# Design review: a nanobody against ClpS

## The starting design and how it sits

The target is ClpS, the bacterial adapter protein of the ATP-dependent Clp protease, and the binder is a nanobody (VHH).

Target sequence: MTVTVDLDTDIKVNEQIKDFVQEPGKYKVIFLNDDATPMDFVVEILVQVFKHSEKTAQELTMKIHKDGTAIVGLYSFEIAEQRSLEATKLARANGFPLQIQIEKE

Starting nanobody: QVQLVESGGGVVQPGRSLRLSCAASGSTSDIVFMGWYRQAPGKQRELVASIMSRGGGTNYADSVKGRFTISRDNSKNTMYLQMNSLKPEDTAVYYCYAFSLSEDDDGLIESDIYWGQGTQVTVSS

Predicted starting complex, target first:
Amino acid sequence: MTVTVDLDTDIKVNEQIKDFVQEPGKYKVIFLNDDATPMDFVVEILVQVFKHSEKTAQELTMKIHKDGTAIVGLYSFEIAEQRSLEATKLARANGFPLQIQIEKE
Amino acid sequence: QVQLVESGGGVVQPGRSLRLSCAASGSTSDIVFMGWYRQAPGKQRELVASIMSRGGGTNYADSVKGRFTISRDNSKNTMYLQMNSLKPEDTAVYYCYAFSLSEDDDGLIESDIYWGQGTQVTVSS
Repeated sequence: MTVTVDLDTDIKVNEQIKDFVQEPGKYKVIFLNDDATPMDFVVEILVQVFKHSEKTAQELTMKIHKDGTAIVGLYSFEIAEQRSLEATKLARANGFPLQIQIEKE
Repeated sequence: QVQLVESGGGVVQPGRSLRLSCAASGSTSDIVFMGWYRQAPGKQRELVASIMSRGGGTNYADSVKGRFTISRDNSKNTMYLQMNSLKPEDTAVYYCYAFSLSEDDDGLIESDIYWGQGTQVTVSS
């Protein structure tokens, strides 16, 4: 929650608590297809980092291959950023150029 | 914590074979990938091969495809690299690595990379 510190804003904190407690905007995590990242590696990332079932991970992986991109999750910015970073680290550790983008919904 | 111990390095003639082993101990259930990097004198460390803990999917550098085979014995927590048709260009220190993932109490993913101490492979007449 971001608290804006303005004299007017502080005075209205109780009246605007809904606004401060409202969930931040959601962010889409998008995987991009490439010619070098193996499909079974993408499935594993979707299971281990993005917590999809094996079946869903396989379906998403096929969609990435067929459509060039797919949304693989919708999260708060913190979660979207962190999971994207970890997936990228795993890909680079294995020499894969997998690209992941985050886009506000 | 994961500890990795390599073995099987040595000096061999070109065209011969070696088998490297990497034994993992400690918190091994979180390991999602294991693999091998190598570093030749004066060069940067480069990926040789990797293997997924689940499903056993493998990946190889182009320079070793068809000559090297990575495999794993889950009952011993040990990964192997079978190196056939060795060339002088394969001379390097070979490092085992393991990549682990865990989830913290807030649902955030934590990753760690562990490295062995390295084993020397020398291919020379």

Numbering is sequential along each chain and follows no antibody scheme. All structures and binding changes here are computed predictions, not measurements.

The nanobody sits on a mostly helical surface. Its CDR2 faces the acidic target residues D40, E44 and E54, while V32 and F33 of CDR1 rest against target L90. Binder Y37, L47, S50, N59 and Y97 gather around target A93 and N94 at the end of a helix. The long CDR3 follows that helix back to target I79, and its E103 forms salt bridges with target K51 and R83.

Each variant is made from the parent, the best design so far, and compared with it.

## CDR2 and the far end of CDR3

The first variant is I109R/I113L. Binder I109 lies against target R83 and E86 and hydrogen-bonds to Q82 through its backbone, while I113 has no stable contact. The pair is predicted to weaken binding and is dropped. R109 reaches the backbone of target Q48 and V49 but sits near the positive K51 and R83, and binder E103 and G107 lose their links to R83. Charge repulsion is a plausible cause, though the mutations are not tested separately.

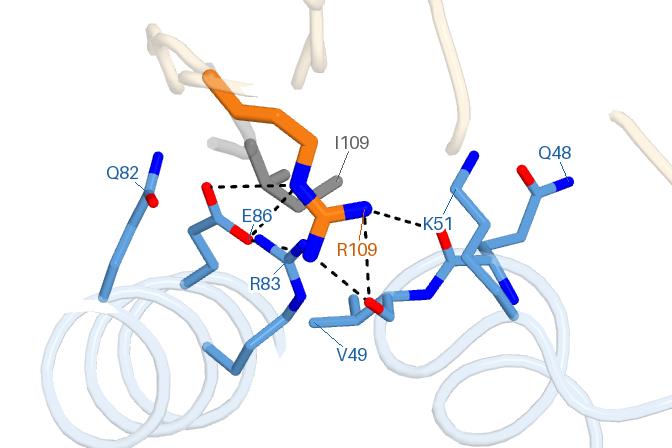
I109R among target Q48, V49, K51, Q82, R83 and E86, with the old side chain in gray, the new one in orange and target residues in blue. The close-ups each come from a single predicted structure, whose polar contacts are dashed; only those that persist from model to model count as bonds in the text.

S50D replaces a CDR2 serine that hydrogen-bonds to target N94. Predicted binding weakens sharply, and the nanobody can no longer be placed reliably. With no trustworthy contacts to read, one inference is that this closely surrounded site cannot accommodate a larger, charged group.

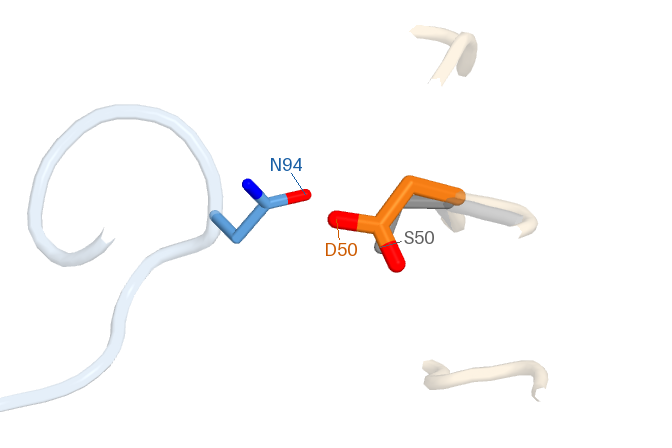
S50D beside target N94, with the variant overlaid on the parent's pose.

G55S adds a side chain at a CDR2 position with no lasting hold on the target. It is predicted to strengthen binding, and the variant becomes the parent. S55 only grazes target E44, but binder M52 gains packing against target F41, as does R54 against V47. The serine may help by settling the loop so that its neighbors fit better.

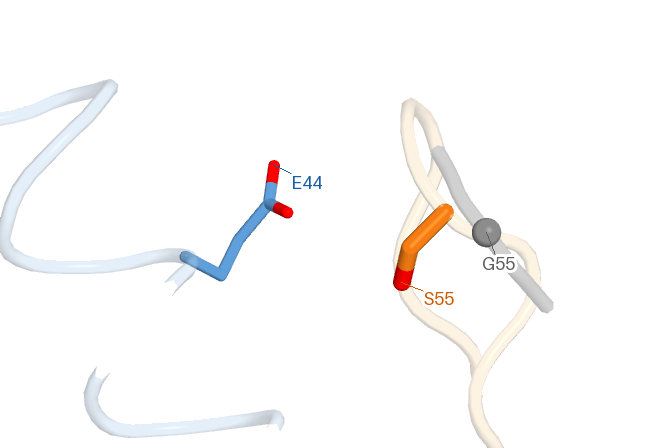
G55S next to target E44.

In CDR3, L108N changes a leucine that rests on target E78, I79 and Q82. Predicted binding holds about level, so the parent stays. The asparagine touches Q82 and hydrogen-bonds to it, which may offset the lost packing on E78 and I79.

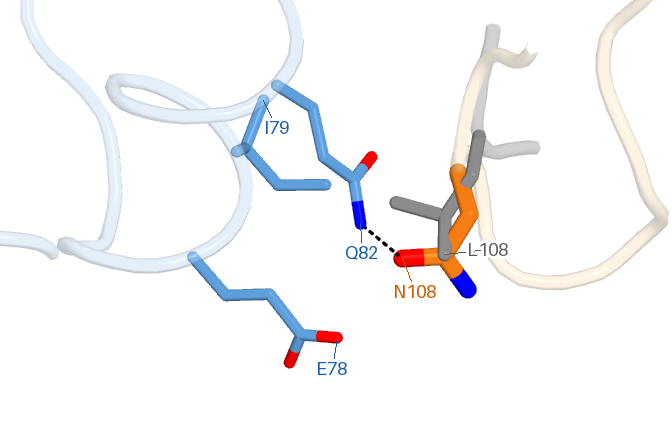
L108N with target E78, I79 and Q82.

E110S removes a binder charge that only skims target Q82. The prediction hardly moves, and the mutation is not kept. The serine is just as peripheral, suggesting that neither side chain contributes much.

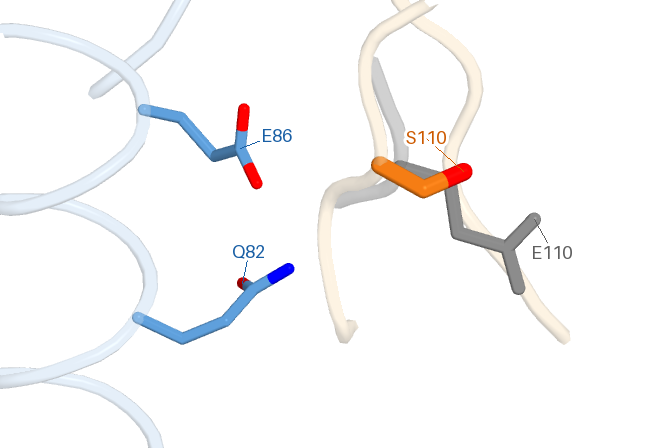
E110S near target Q82 and E86.

Back in CDR2, G57D replaces a glycine in faint contact with target D40. This variant is predicted to weaken binding. The new carboxylate lies close to that of D40, and the two probably repel. Farther away, binder Y97 loses its hydrogen bond to target N94, and F99 its packing on A93.

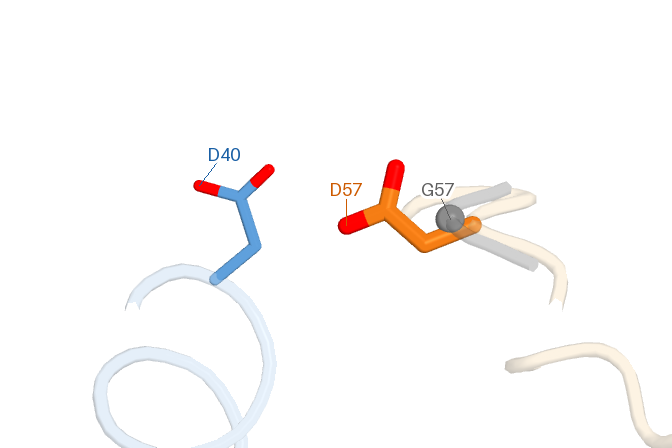
G57D opposite target D40.

## Around target L90 and N94, and along their helix

F33L shrinks a CDR1 residue whose ring lies against target F41, E44 and L90. Modelled binding is essentially unchanged, and the parent is retained. The leucine keeps L90 and touches N94 in place of F41 and E44, so the aromatic ring appears dispensable.

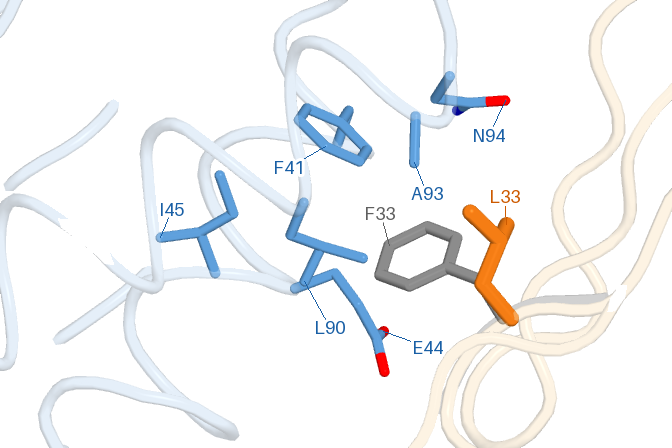
F33L among target F41, E44, I45, L90, A93 and N94.

F33Y/F99W enlarges that same ring along with binder F99, which covers target K89, L90 and A93. Together the mutations are predicted to weaken binding. Y33 contacts L90 and N94, W99 keeps its predecessor's partners, and binder Y97 loses its hydrogen bond to N94. That bond also disappears with F33L, so it explains little. Crowding around L90 is possible, but neither mutation can be singled out.

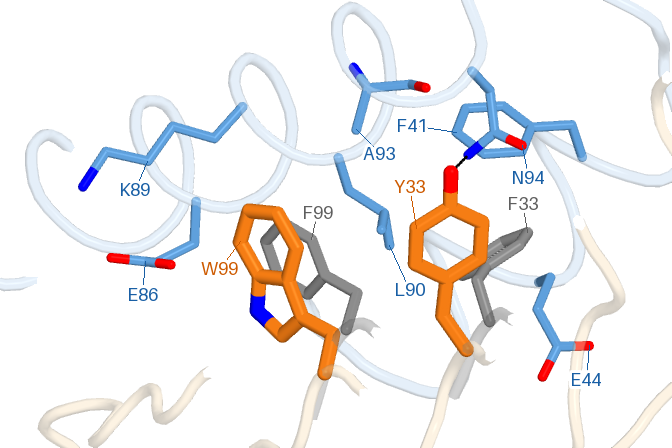
F33Y/F99W with target residues including F41, E44, K89, L90, A93 and N94.

N59D alters a CDR2 asparagine that hydrogen-bonds to the backbone of target N94 and leans on F96. The result is a large loss of predicted binding, with no dependable placement of the nanobody. Aspartate has nearly the same shape but cannot donate a side-chain hydrogen bond, so it probably leaves a charge poorly satisfied beside the target backbone.

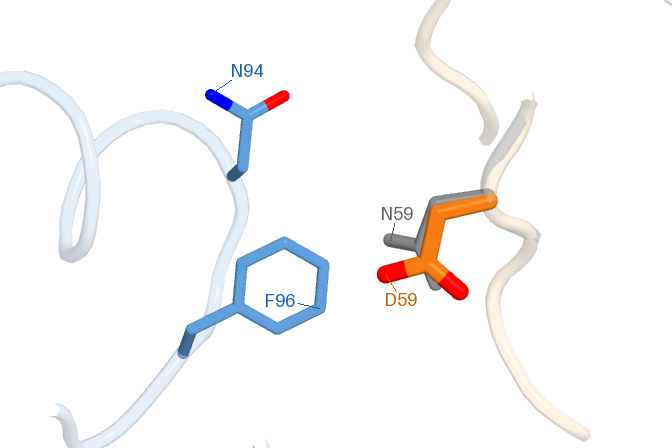
N59D by target N94 and F96, with the variant superimposed on the parent's pose.

L108I reshapes the binder leucine lying on target E78, I79 and Q82. It makes no appreciable difference to predicted binding and is set aside. The isoleucine retains only Q82, again suggesting that packing on E78 and I79 matters little.

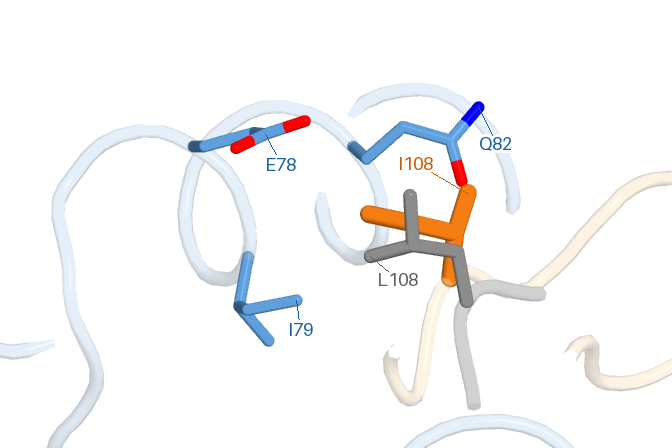
L108I alongside target E78, I79 and Q82.

F33S puts a small polar group in place of the binder ring that meets target F41, E44 and L90. The change is predicted to strengthen binding and joins G55S in the parent. S33 hydrogen-bonds to target N94, while binder Y97 gives up its own bond to N94 and settles against A93. Binder S50 also gains packing on N94. Since leucine brings no gain here, the likely advantage is a hydroxyl on a side chain short enough to let its neighbors close in.

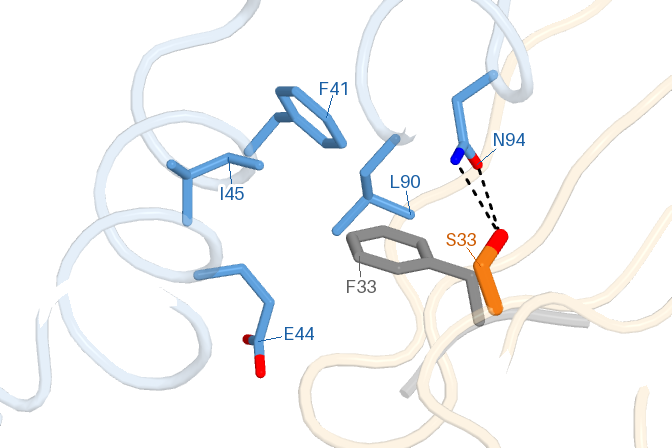
F33S with target F41, E44, I45, L90 and N94.

## The middle of CDR3

L101D replaces a binder leucine in contact with target Q48. It is predicted to weaken binding greatly. The aspartate lies near target E86, binder S111 loses its hydrogen bond to target K89, and F99 comes away from A93. Repulsion from E86 probably disturbs the way CDR3 follows the helix.

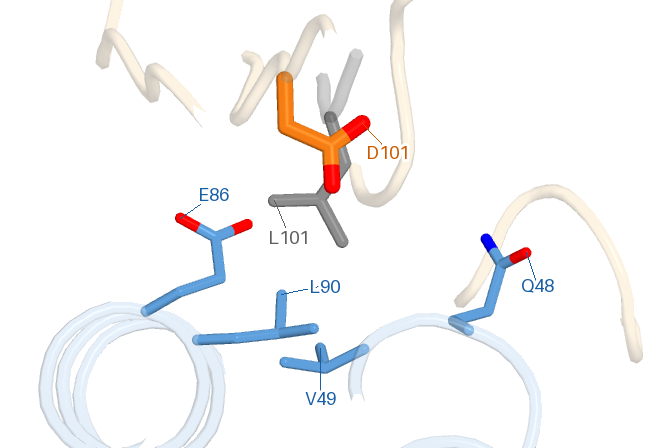
L101D among target Q48, V49, E86 and L90.

Next door, S102N changes a binder residue with no consistent target partner. Predicted binding stays about the same, as does the parent. The asparagine finds no partner either, which fits a position outside the interface.

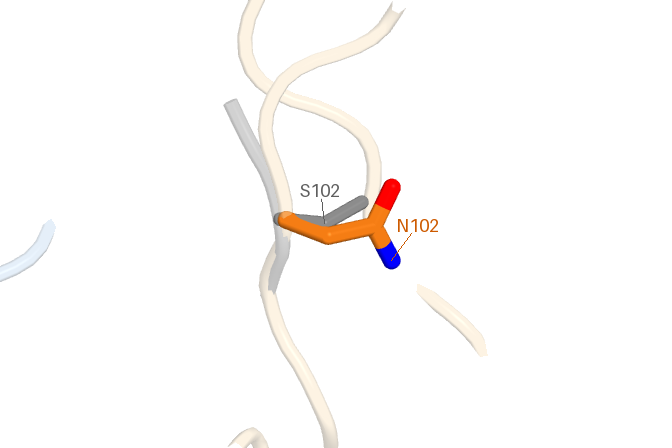
S102N, with no target residue near enough to be drawn.

## The acidic patch and the CDR3 flank

S55I revisits the CDR2 serine, which in the current parent rests against target E44. The effect on predicted binding is negligible, and S55 remains. The isoleucine reaches target V43, E44 and E54, and the binder backbone from R54 to G56 hydrogen-bonds to E44. However, R54 loses its salt bridge to E44, so gains and losses may cancel.

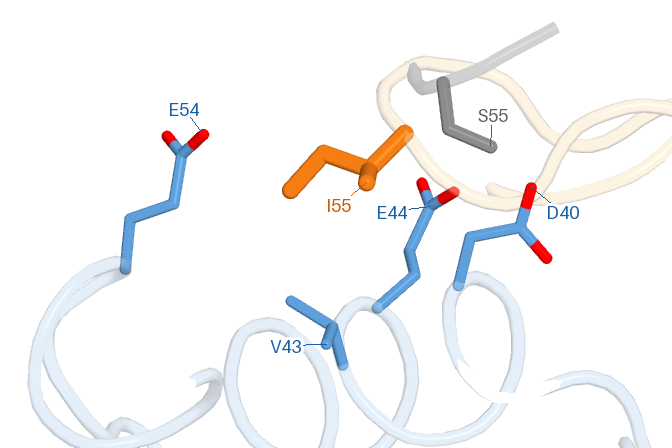
S55I facing target D40, V43, E44 and E54.

G57V/L108N changes the binder glycine that brushes target D40 and the leucine now lying on target E78 and Q82. The combination is predicted to strengthen binding, and both mutations pass into the parent. V57 fits against target D40 and F41, N108 hydrogen-bonds to Q82, and binder S55 gains a hydrogen bond to E44. Because L108N alone is neutral in an earlier parent, valine is the likelier contributor, though it is never tested alone. Unlike aspartate, it offers packing without bringing a negative charge to D40.

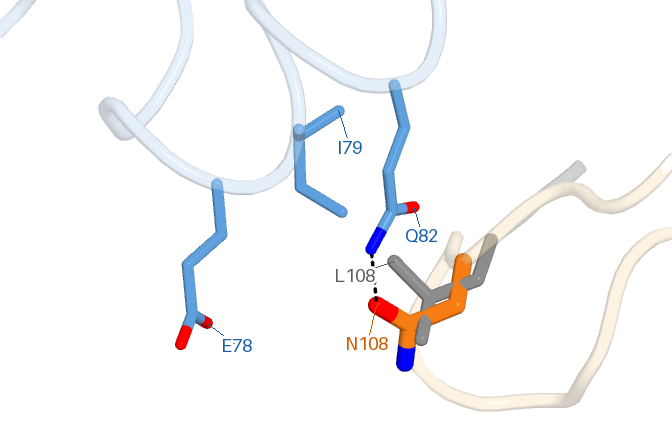
The L108N mutation of G57V/L108N, with target E78, I79 and Q82.

In I109L/E110S, the binder isoleucine being replaced contacts target Q82, R83 and E86, while the glutamate just reaches E86. Predicted binding is little altered, so neither mutation is adopted. L109 keeps the backbone hydrogen bond to Q82 and lies against V49, R83 and E86, and S110 stays marginal. A similar aliphatic side chain seems to serve equally well at 109.

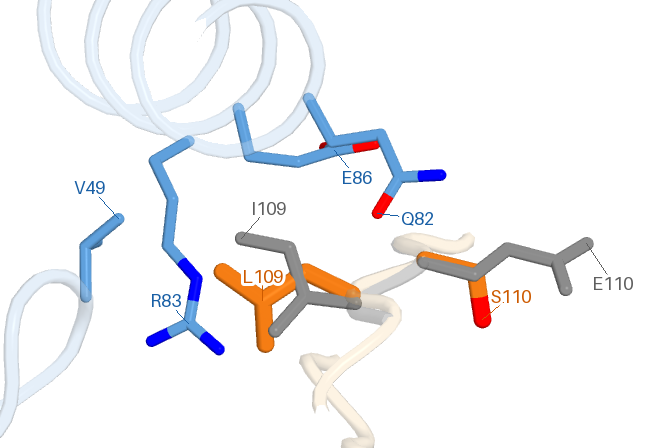
I109L/E110S with target V49, Q82, R83 and E86.

V32Y/F99K changes binder V32, which touches target Q48 and L90, and F99, which sits on K89 and L90. Predicted binding falls steeply, and no reliable pose emerges. Tyrosine may be too bulky, and lysine would put a positive charge near K89 while uncovering L90, but their effects cannot be separated.

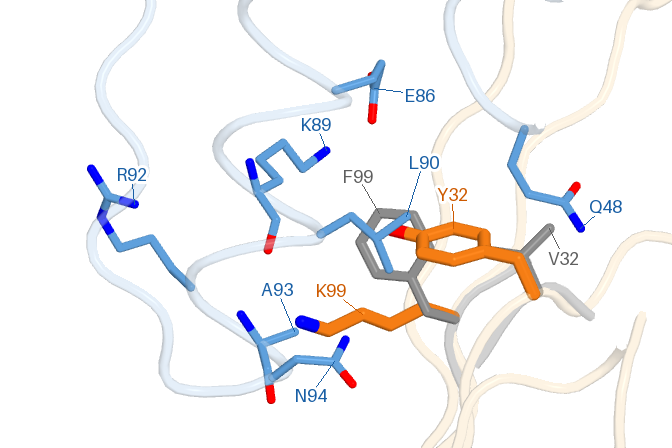
V32Y/F99K overlaid on the parent's pose, with target residues including Q48, K89, L90 and A93.

## What ClpS wants from a binder

The best design carries F33S/G55S/G57V/L108N. Its modelled interface is confident, and it is predicted to bind far more strongly than the starting nanobody.

Final sequence: QVQLVESGGGVVQPGRSLRLSCAASGSTSDIVSMGWYRQAPGKQRELVASIMSRSGVTNYADSVKGRFTISRDNSKNTMYLQMNSLKPEDTAVYYCYAFSLSEDDDGNIESDIYWGQGTQVTVSS

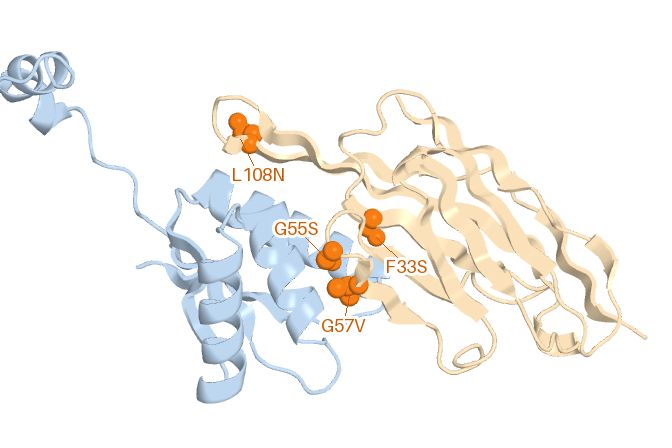
The final complex, with ClpS in pale blue, the nanobody in pale orange and the side chains that differ from the start as orange spheres.

The predictions favor neutral hydrogen-bonding groups around target A93 and N94. Binder S33, S50 and N59 engage N94, while Y37 and Y97 bond to the backbone of A93. At the target's acidic patch, the favored arrangement has binder R54 pairing with E44 and E54, with uncharged side chains at 52, 55 and 57.

Around target L90 and along its helix, the best design keeps hydrophobic binder residues at 32, 99, 101 and 109, with E103 pairing with target K51 and R83. Binder positions 102, 108 and 110 tolerate the substitutions tried.

The predictions argue most clearly against aspartate at binder 50 or 59, and against acids at 57 or 101, which face acidic target residues. On the less direct evidence of paired mutations, they also disfavor positive charge at 99 or 109 and bulkier aromatics around target L90.